Interviewer: The starting design is an 84-residue minibinder: LEELAREIREEIREAMEEVGEDAPPDEQVEEIRRRLDEVIPGDDGETAVLPVRLTTPDGEPVEYALEFTSSDEEAREAIREAAR

Its target is alpha-1-acid glycoprotein from simian primates: MALSWVLTVLSLLPLLEAQIPLCANLVPVPITNATLDQISGKWFYIASAFRNEEHNKSIHEIQATFFYFTPNKTEDTIFLRQYQTRQNQCIYNTSYLNVQRENGTISKYVGGQEHFAHLLILRDRKTFMLAFEVNDEKNWGVSVYADKPETTEEQLGEFYEALDCLRIPRSDVVYTDQKKDKCEPLERQHEKEKKQEEGES

Here is the predicted structure of the unmutated complex.
Amino acid sequence: MALSWVLTVLSLLPLLEAQIPLCANLVPVPITNATLDQISGKWFYIASAFRNEEHNKSIHEIQATFFYFTPNKTEDTIFLRQYQTRQNQCIYNTSYLNVQRENGTISKYVGGQEHFAHLLILRDRKTFMLAFEVNDEKNWGVSVYADKPETTEEQLGEFYEALDCLRIPRSDVVYTDQKKDKCEPLERQHEKEKKQEEGES
Amino acid sequence: LEELAREIREEIREAMEEVGEDAPPDEQVEEIRRRLDEVIPGDDGETAVLPVRLTTPDGEPVEYALEFTSSDEEAREAIREAAR
């Protein structure tokens, strides 16, 4: 009787201790109008790390990325224009992201499933992270973006702290190299087209 | 400058005619044909870029910036690759 009760209680304790501690840098923060204003504009994909090896391999294929966020505060959407260089070739696409203000998340449908990321603006207000679960709780990924194509090591401090908390080795971080960008000619053409359309109106 | 882009556009046009004579229509080849007048200068003054709009296998629209050089053979090879 007493031994059976003790074994039952002890089996519950490991489950409670196995819970991932709350990470200060990953605490959800509601998205406000000010948040949306802060992320409006041009951003550069700087680095990421994923625990899953397949995703980590996939992000090595990305040489450079920059994109534009255009929030719509009424519809709670973000219009994304993304310029990505892979295999020395520019690929451009657009999509709409959904905003879940109370949850502090943004999302997109991929293959009929909605995928969520926590939006985390860093203390310098010139850097933000996306933190998301890929397929299960233990398959986290974190990506970091900046308003300029290169960052200082200090700017990435909060990113490295988040990886430590998630137990993702810093050796797994994959950095882009914006000097490999092939999208500038296409971006230039899109800007010309936009100006011509406005001038004719 | 724009003279290089114009020269590369003409080479692409000639290669497209060669492919079109012997191959069935392909979505990428047809998009290249439609967009041929939109060739733009590349970053380095030795290349030109052709924006093409395609659909991924997942059905998502995407725009590629296909890169071409001034070499006749490289332009023809790029078109043959696109036709596959």

How does the binder sit?

Designer: It has no reliably predicted position on the target. All structures and binding effects here are computed, and would need experiments to confirm them. Each candidate is compared with the template, the best design so far.

Interviewer: What do P25L, P61I and S70A do together?

Designer: The predicted effect is positive, and this becomes the template. The binder now settles with its second strand paired, backbone to backbone, with target Cys90 and Tyr92. On that binder strand, Ile61 only grazes target Asn93, while Leu25 in the second helix and Ala70 in a loop make no lasting contact. No single replacement can take the credit.

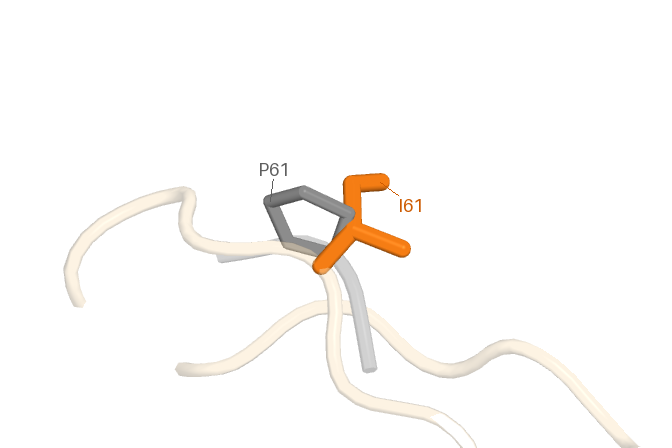
P61I, with no target residue near enough to draw; close-ups show old side chains in gray, new ones in orange and target residues in blue. Only one of the repeated predictions is pictured each time, with dashes for its possible hydrogen bonds; only those that persist from model to model count as bonds in the text.

Interviewer: And A65Y, in that second strand?

Designer: This candidate is expected to be a weaker binder. Tyrosine keeps alanine's backbone pairing with target Cys90 and its packing against Cys90 and Leu186, but loses a backbone hydrogen bond to Gln89. The binder shifts, perhaps to accommodate the ring. Its Asp26 gains a salt bridge to target Arg86, but its Glu63 loses a hydrogen bond to target His190.

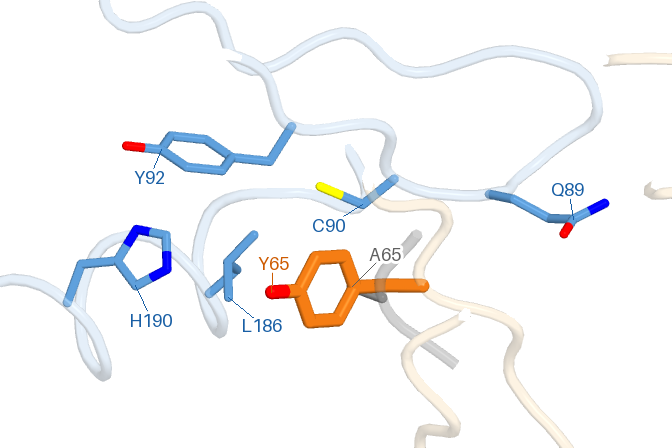
A65Y with target Gln89, Cys90, Tyr92, Leu186 and His190.

Interviewer: What about D26T, D58L and E63Y?

Designer: The predicted effect is strongly negative, and the binder can no longer be placed reliably. Its Asp26 and Asp58 only brushed the target, whereas Glu63 paired with and packed against target Tyr92 and bonded to His190. That makes E63Y a suspect, though it isn't isolated here.

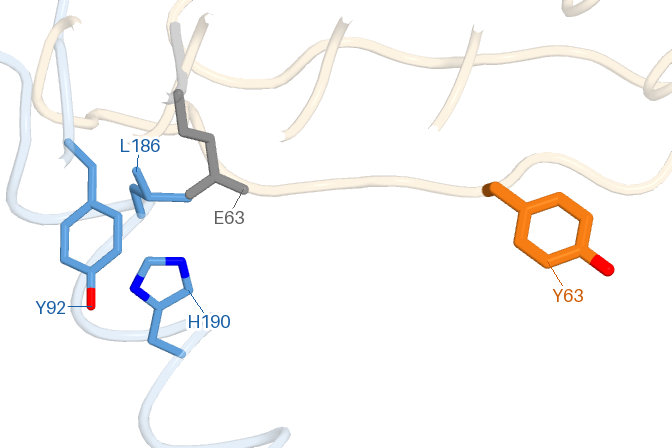
E63Y laid onto the earlier design's pose, with target Tyr92, Leu186 and His190.

Interviewer: How does A65S fare?

Designer: A weaker binder is expected, with no dependable pose. Serine adds a hydroxyl where alanine lay against target Cys90 and Leu186. Taken with the tyrosine result, this suggests the spot suits something both small and nonpolar.

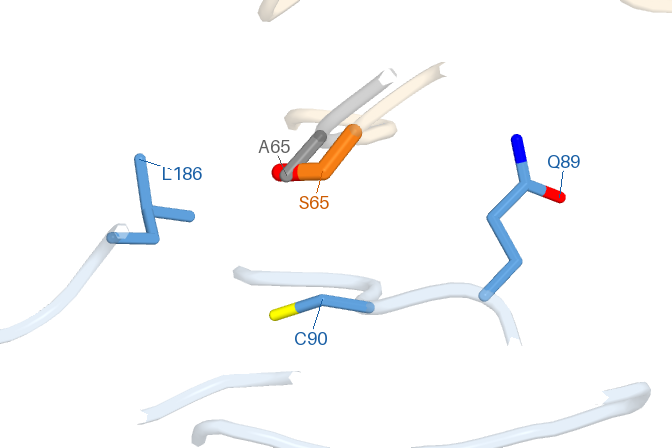
A65S with target Gln89, Cys90 and Leu186.

Interviewer: And D26E, in the second helix?

Designer: The predicted effect is neutral, so the template keeps aspartate. Either acid merely skims target Gln87, and the extra length seems to offer little.

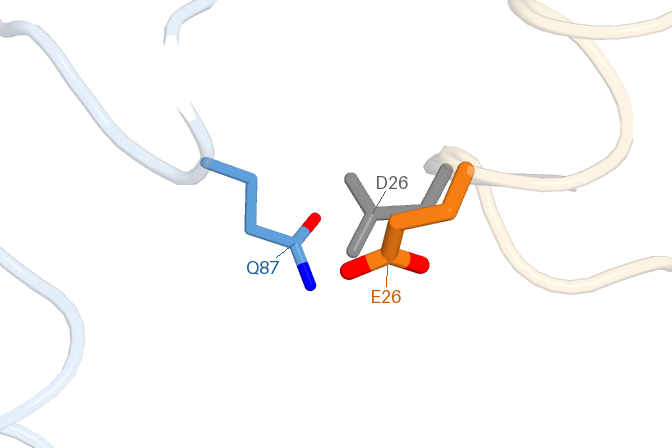
D26E with target Gln87.

Interviewer: What happens with I61L, A65Q and L66Q?

Designer: This is expected to be a much weaker binder, without a settled position. All three lie in the second strand, where Ile61 and Leu66 had only glancing contacts. A larger, polar residue replacing the binder's Ala65 is a plausible cause, but the other replacements may contribute.

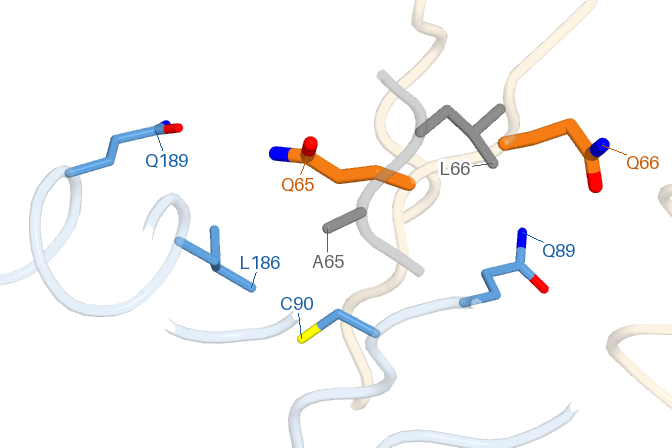
A65Q and L66Q with target Gln89, Cys90, Leu186 and Gln189.

Interviewer: Further along that strand, what does E67S do?

Designer: Its predicted effect is negative. Glutamate lightly touched target Lys182 and Pro185, and serine holds no stable contact. Removing a negative charge near that lysine may cost some attraction.

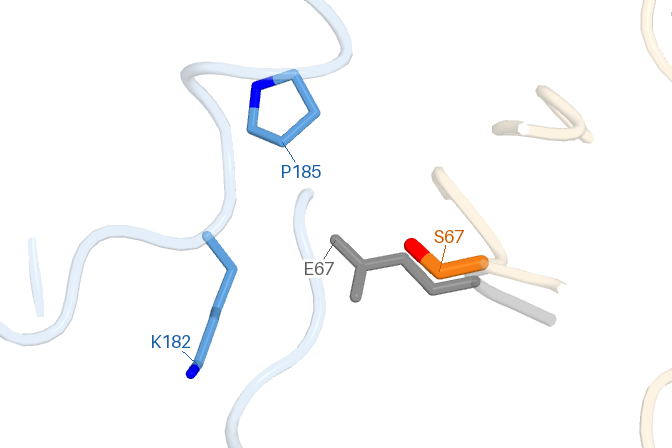
E67S with target Lys182 and Pro185.

Interviewer: Suppose E67S comes with V49Y and I79V?

Designer: The predicted effect is again negative. In the binder's first strand, Tyr49 rests against target Pro185, which valine only grazed. Position 79, in the third helix, stays out of contact, and the binder's Tyr64 and Ala65 lose their hold on target Gln89. Since E67S was unfavorable alone, this says little about its companions.

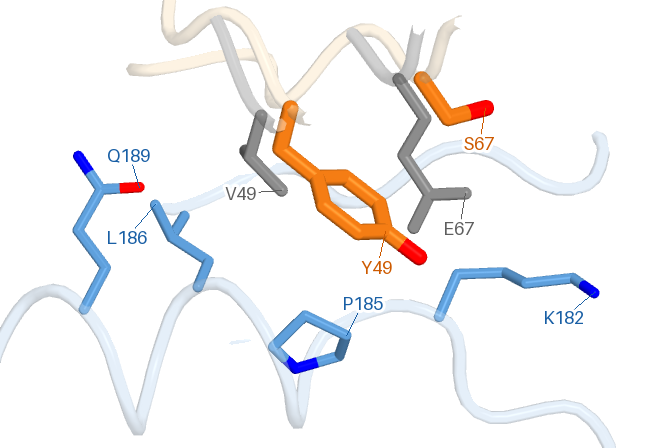
V49Y and E67S with target Lys182, Pro185, Leu186 and Gln189.

Interviewer: And R33V, in the second helix?

Designer: That candidate is expected to bind more weakly. Arginine just reached target Gln89, while valine does not, and the backbone bond from binder Ala65 to Gln89 disappears. These small changes may not be the whole explanation.

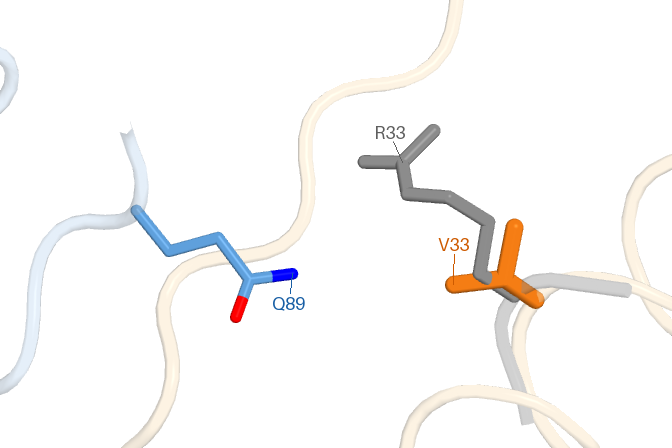
R33V with target Gln89.

Interviewer: What about R84I, at the binder's C-terminus?

Designer: Predicted binding is essentially unchanged, and arginine stays. A faint contact with target Gln196 goes, while binder Val49 and Arg80 gain packing against target Leu186 and Gln189 respectively, to no net benefit.

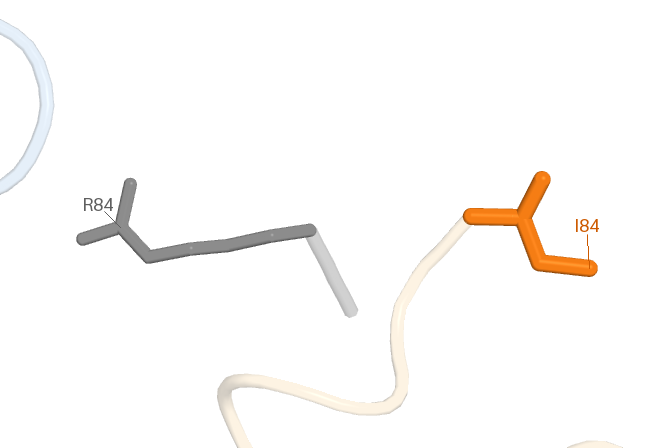
R84I, with the old binder laid onto the new pose and no target residue near enough to draw.

Interviewer: How does the loop replacement A23G turn out?

Designer: It is expected to be a much stronger binder, and becomes the template. Neither residue keeps contact with the target, but the pose shifts, bringing the binder's loop residue Ile40 against target Pro185 and Leu186. The gain comes even though binder Ala65 loses its bond to target Gln89 and binder Glu38 nears the like-charged target Glu193. Glycine's backbone freedom may allow the new fit, though that is an inference.

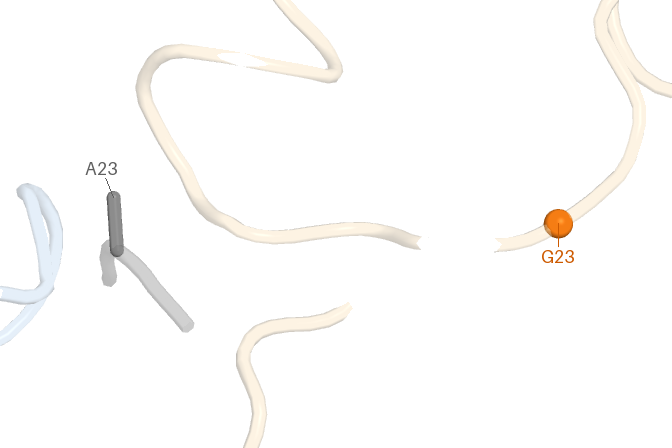
A23G, with the old binder laid onto the new pose and no target residue near enough to draw.

Interviewer: What does E63Y do by itself?

Designer: The predicted effect is negative. Tyrosine preserves the backbone pairing and packing with target Tyr92, but gives up glutamate's hydrogen bond to His190 and its contact with Leu186. Binder Ala65 also comes away from that leucine. Glutamate seems better suited to linking the target's strand and helix.

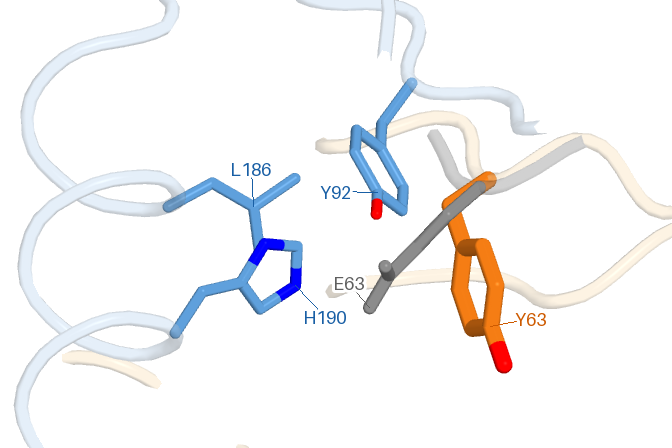
E63Y with target Tyr92, Leu186 and His190.

Interviewer: And V49Y by itself?

Designer: A stronger binder is expected, so Tyr49 joins the template. Valine had no persistent contact in this pose, whereas tyrosine reaches target Pro185. Aromatic rings stack well against proline, which may outweigh the lost packing between binder Pro51 and target Leu186. The earlier combination could have masked this benefit, though its template also differed.

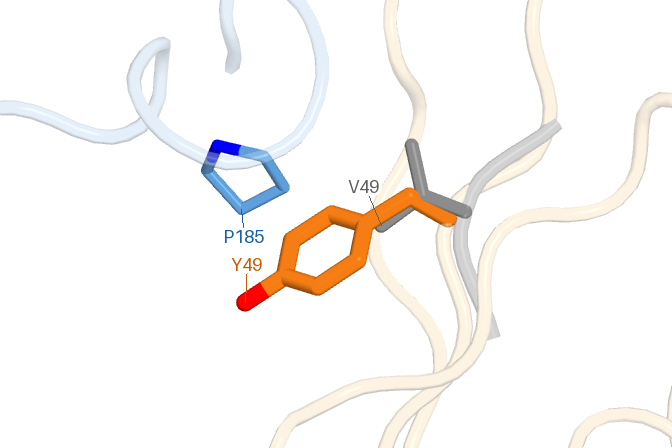
V49Y with target Pro185.

Interviewer: What comes of I40N?

Designer: It has a large negative predicted effect. Isoleucine lay against target Pro185, Leu186 and Gln189, while asparagine only brushes Lys192. The binder shifts, and its Asp43 and Glu67 lose their salt bridges to target Arg188 and Lys182. A polar amide probably cannot replace the hydrophobic anchor holding this loop on the helix.

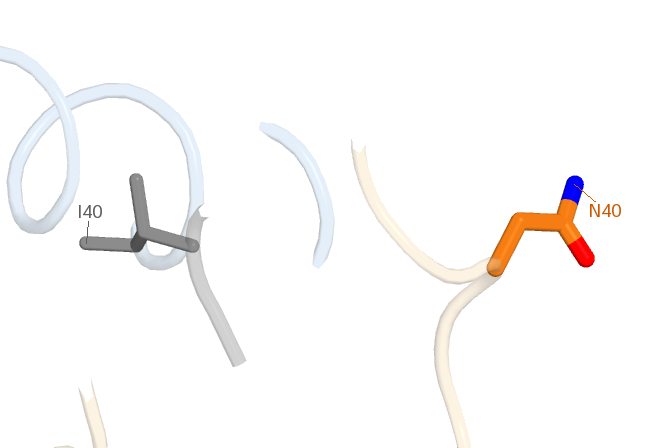
I40N, with the old binder laid onto the new pose and no target residue near enough to draw.

Interviewer: And Y49F, E63R and A65L together?

Designer: That candidate is expected to be a far weaker binder. Its Phe49 still meets target Pro185, and its Leu65 keeps alanine's contacts while adding packing against target Cys90. Its Arg63 stays paired with target Tyr92 but loses His190 and Leu186, as tyrosine did. That loss and the extra bulk at position 65 are plausible causes, but cannot be separated.

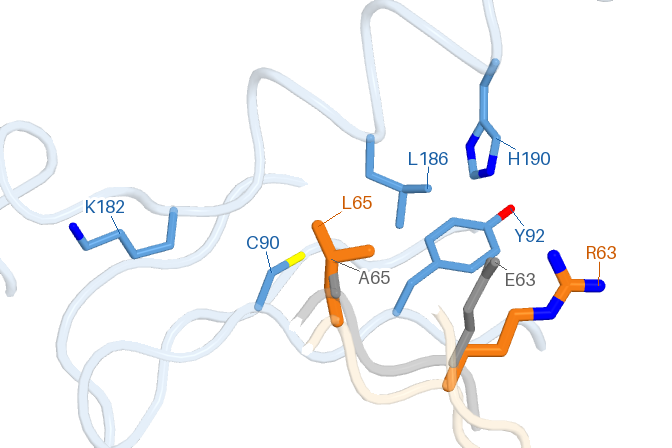
E63R and A65L with target Cys90, Tyr92, Lys182, Leu186 and His190.

Interviewer: Which design comes out best overall?

Designer: The one carrying A23G, P25L, V49Y, P61I and S70A: LEELAREIREEIREAMEEVGEDGPLDEQVEEIRRRLDEVIPGDDGETAYLPVRLTTPDGEIVEYALEFTASDEEAREAIREAAR

It is expected to bind much more strongly than the starting design, and its interface is confidently predicted.

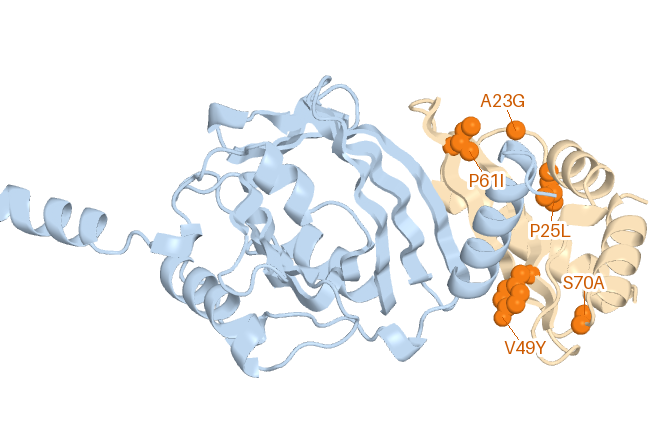
The whole final complex, with the target pale blue, the binder pale orange and side chains that differ from the start as orange spheres.

Interviewer: So what does this target want from a binder?

Designer: The predictions favor a binder strand paired with target Cys90 and Tyr92. It carries small, nonpolar Ala65, with Tyr64 against target Ile91 and Glu63 reaching target His190. The target's helical patch around Pro185 and Leu186 suits hydrophobic Ile40 and aromatic Tyr49 from the binder, in the pose that comes with Gly23.

Around this core, the binder's acidic Glu18, Asp43, Glu60 and Glu67 meet target Arg86, Arg188, Lys108 and Lys182 respectively, though only position 67 among them is probed by a replacement. Binder Asp58 also bonds to the backbone of target Gly111. The predictions argue against bulk or polarity at binder position 65, a polar residue at 40, valine at 33, and giving up glutamate at 63 or 67.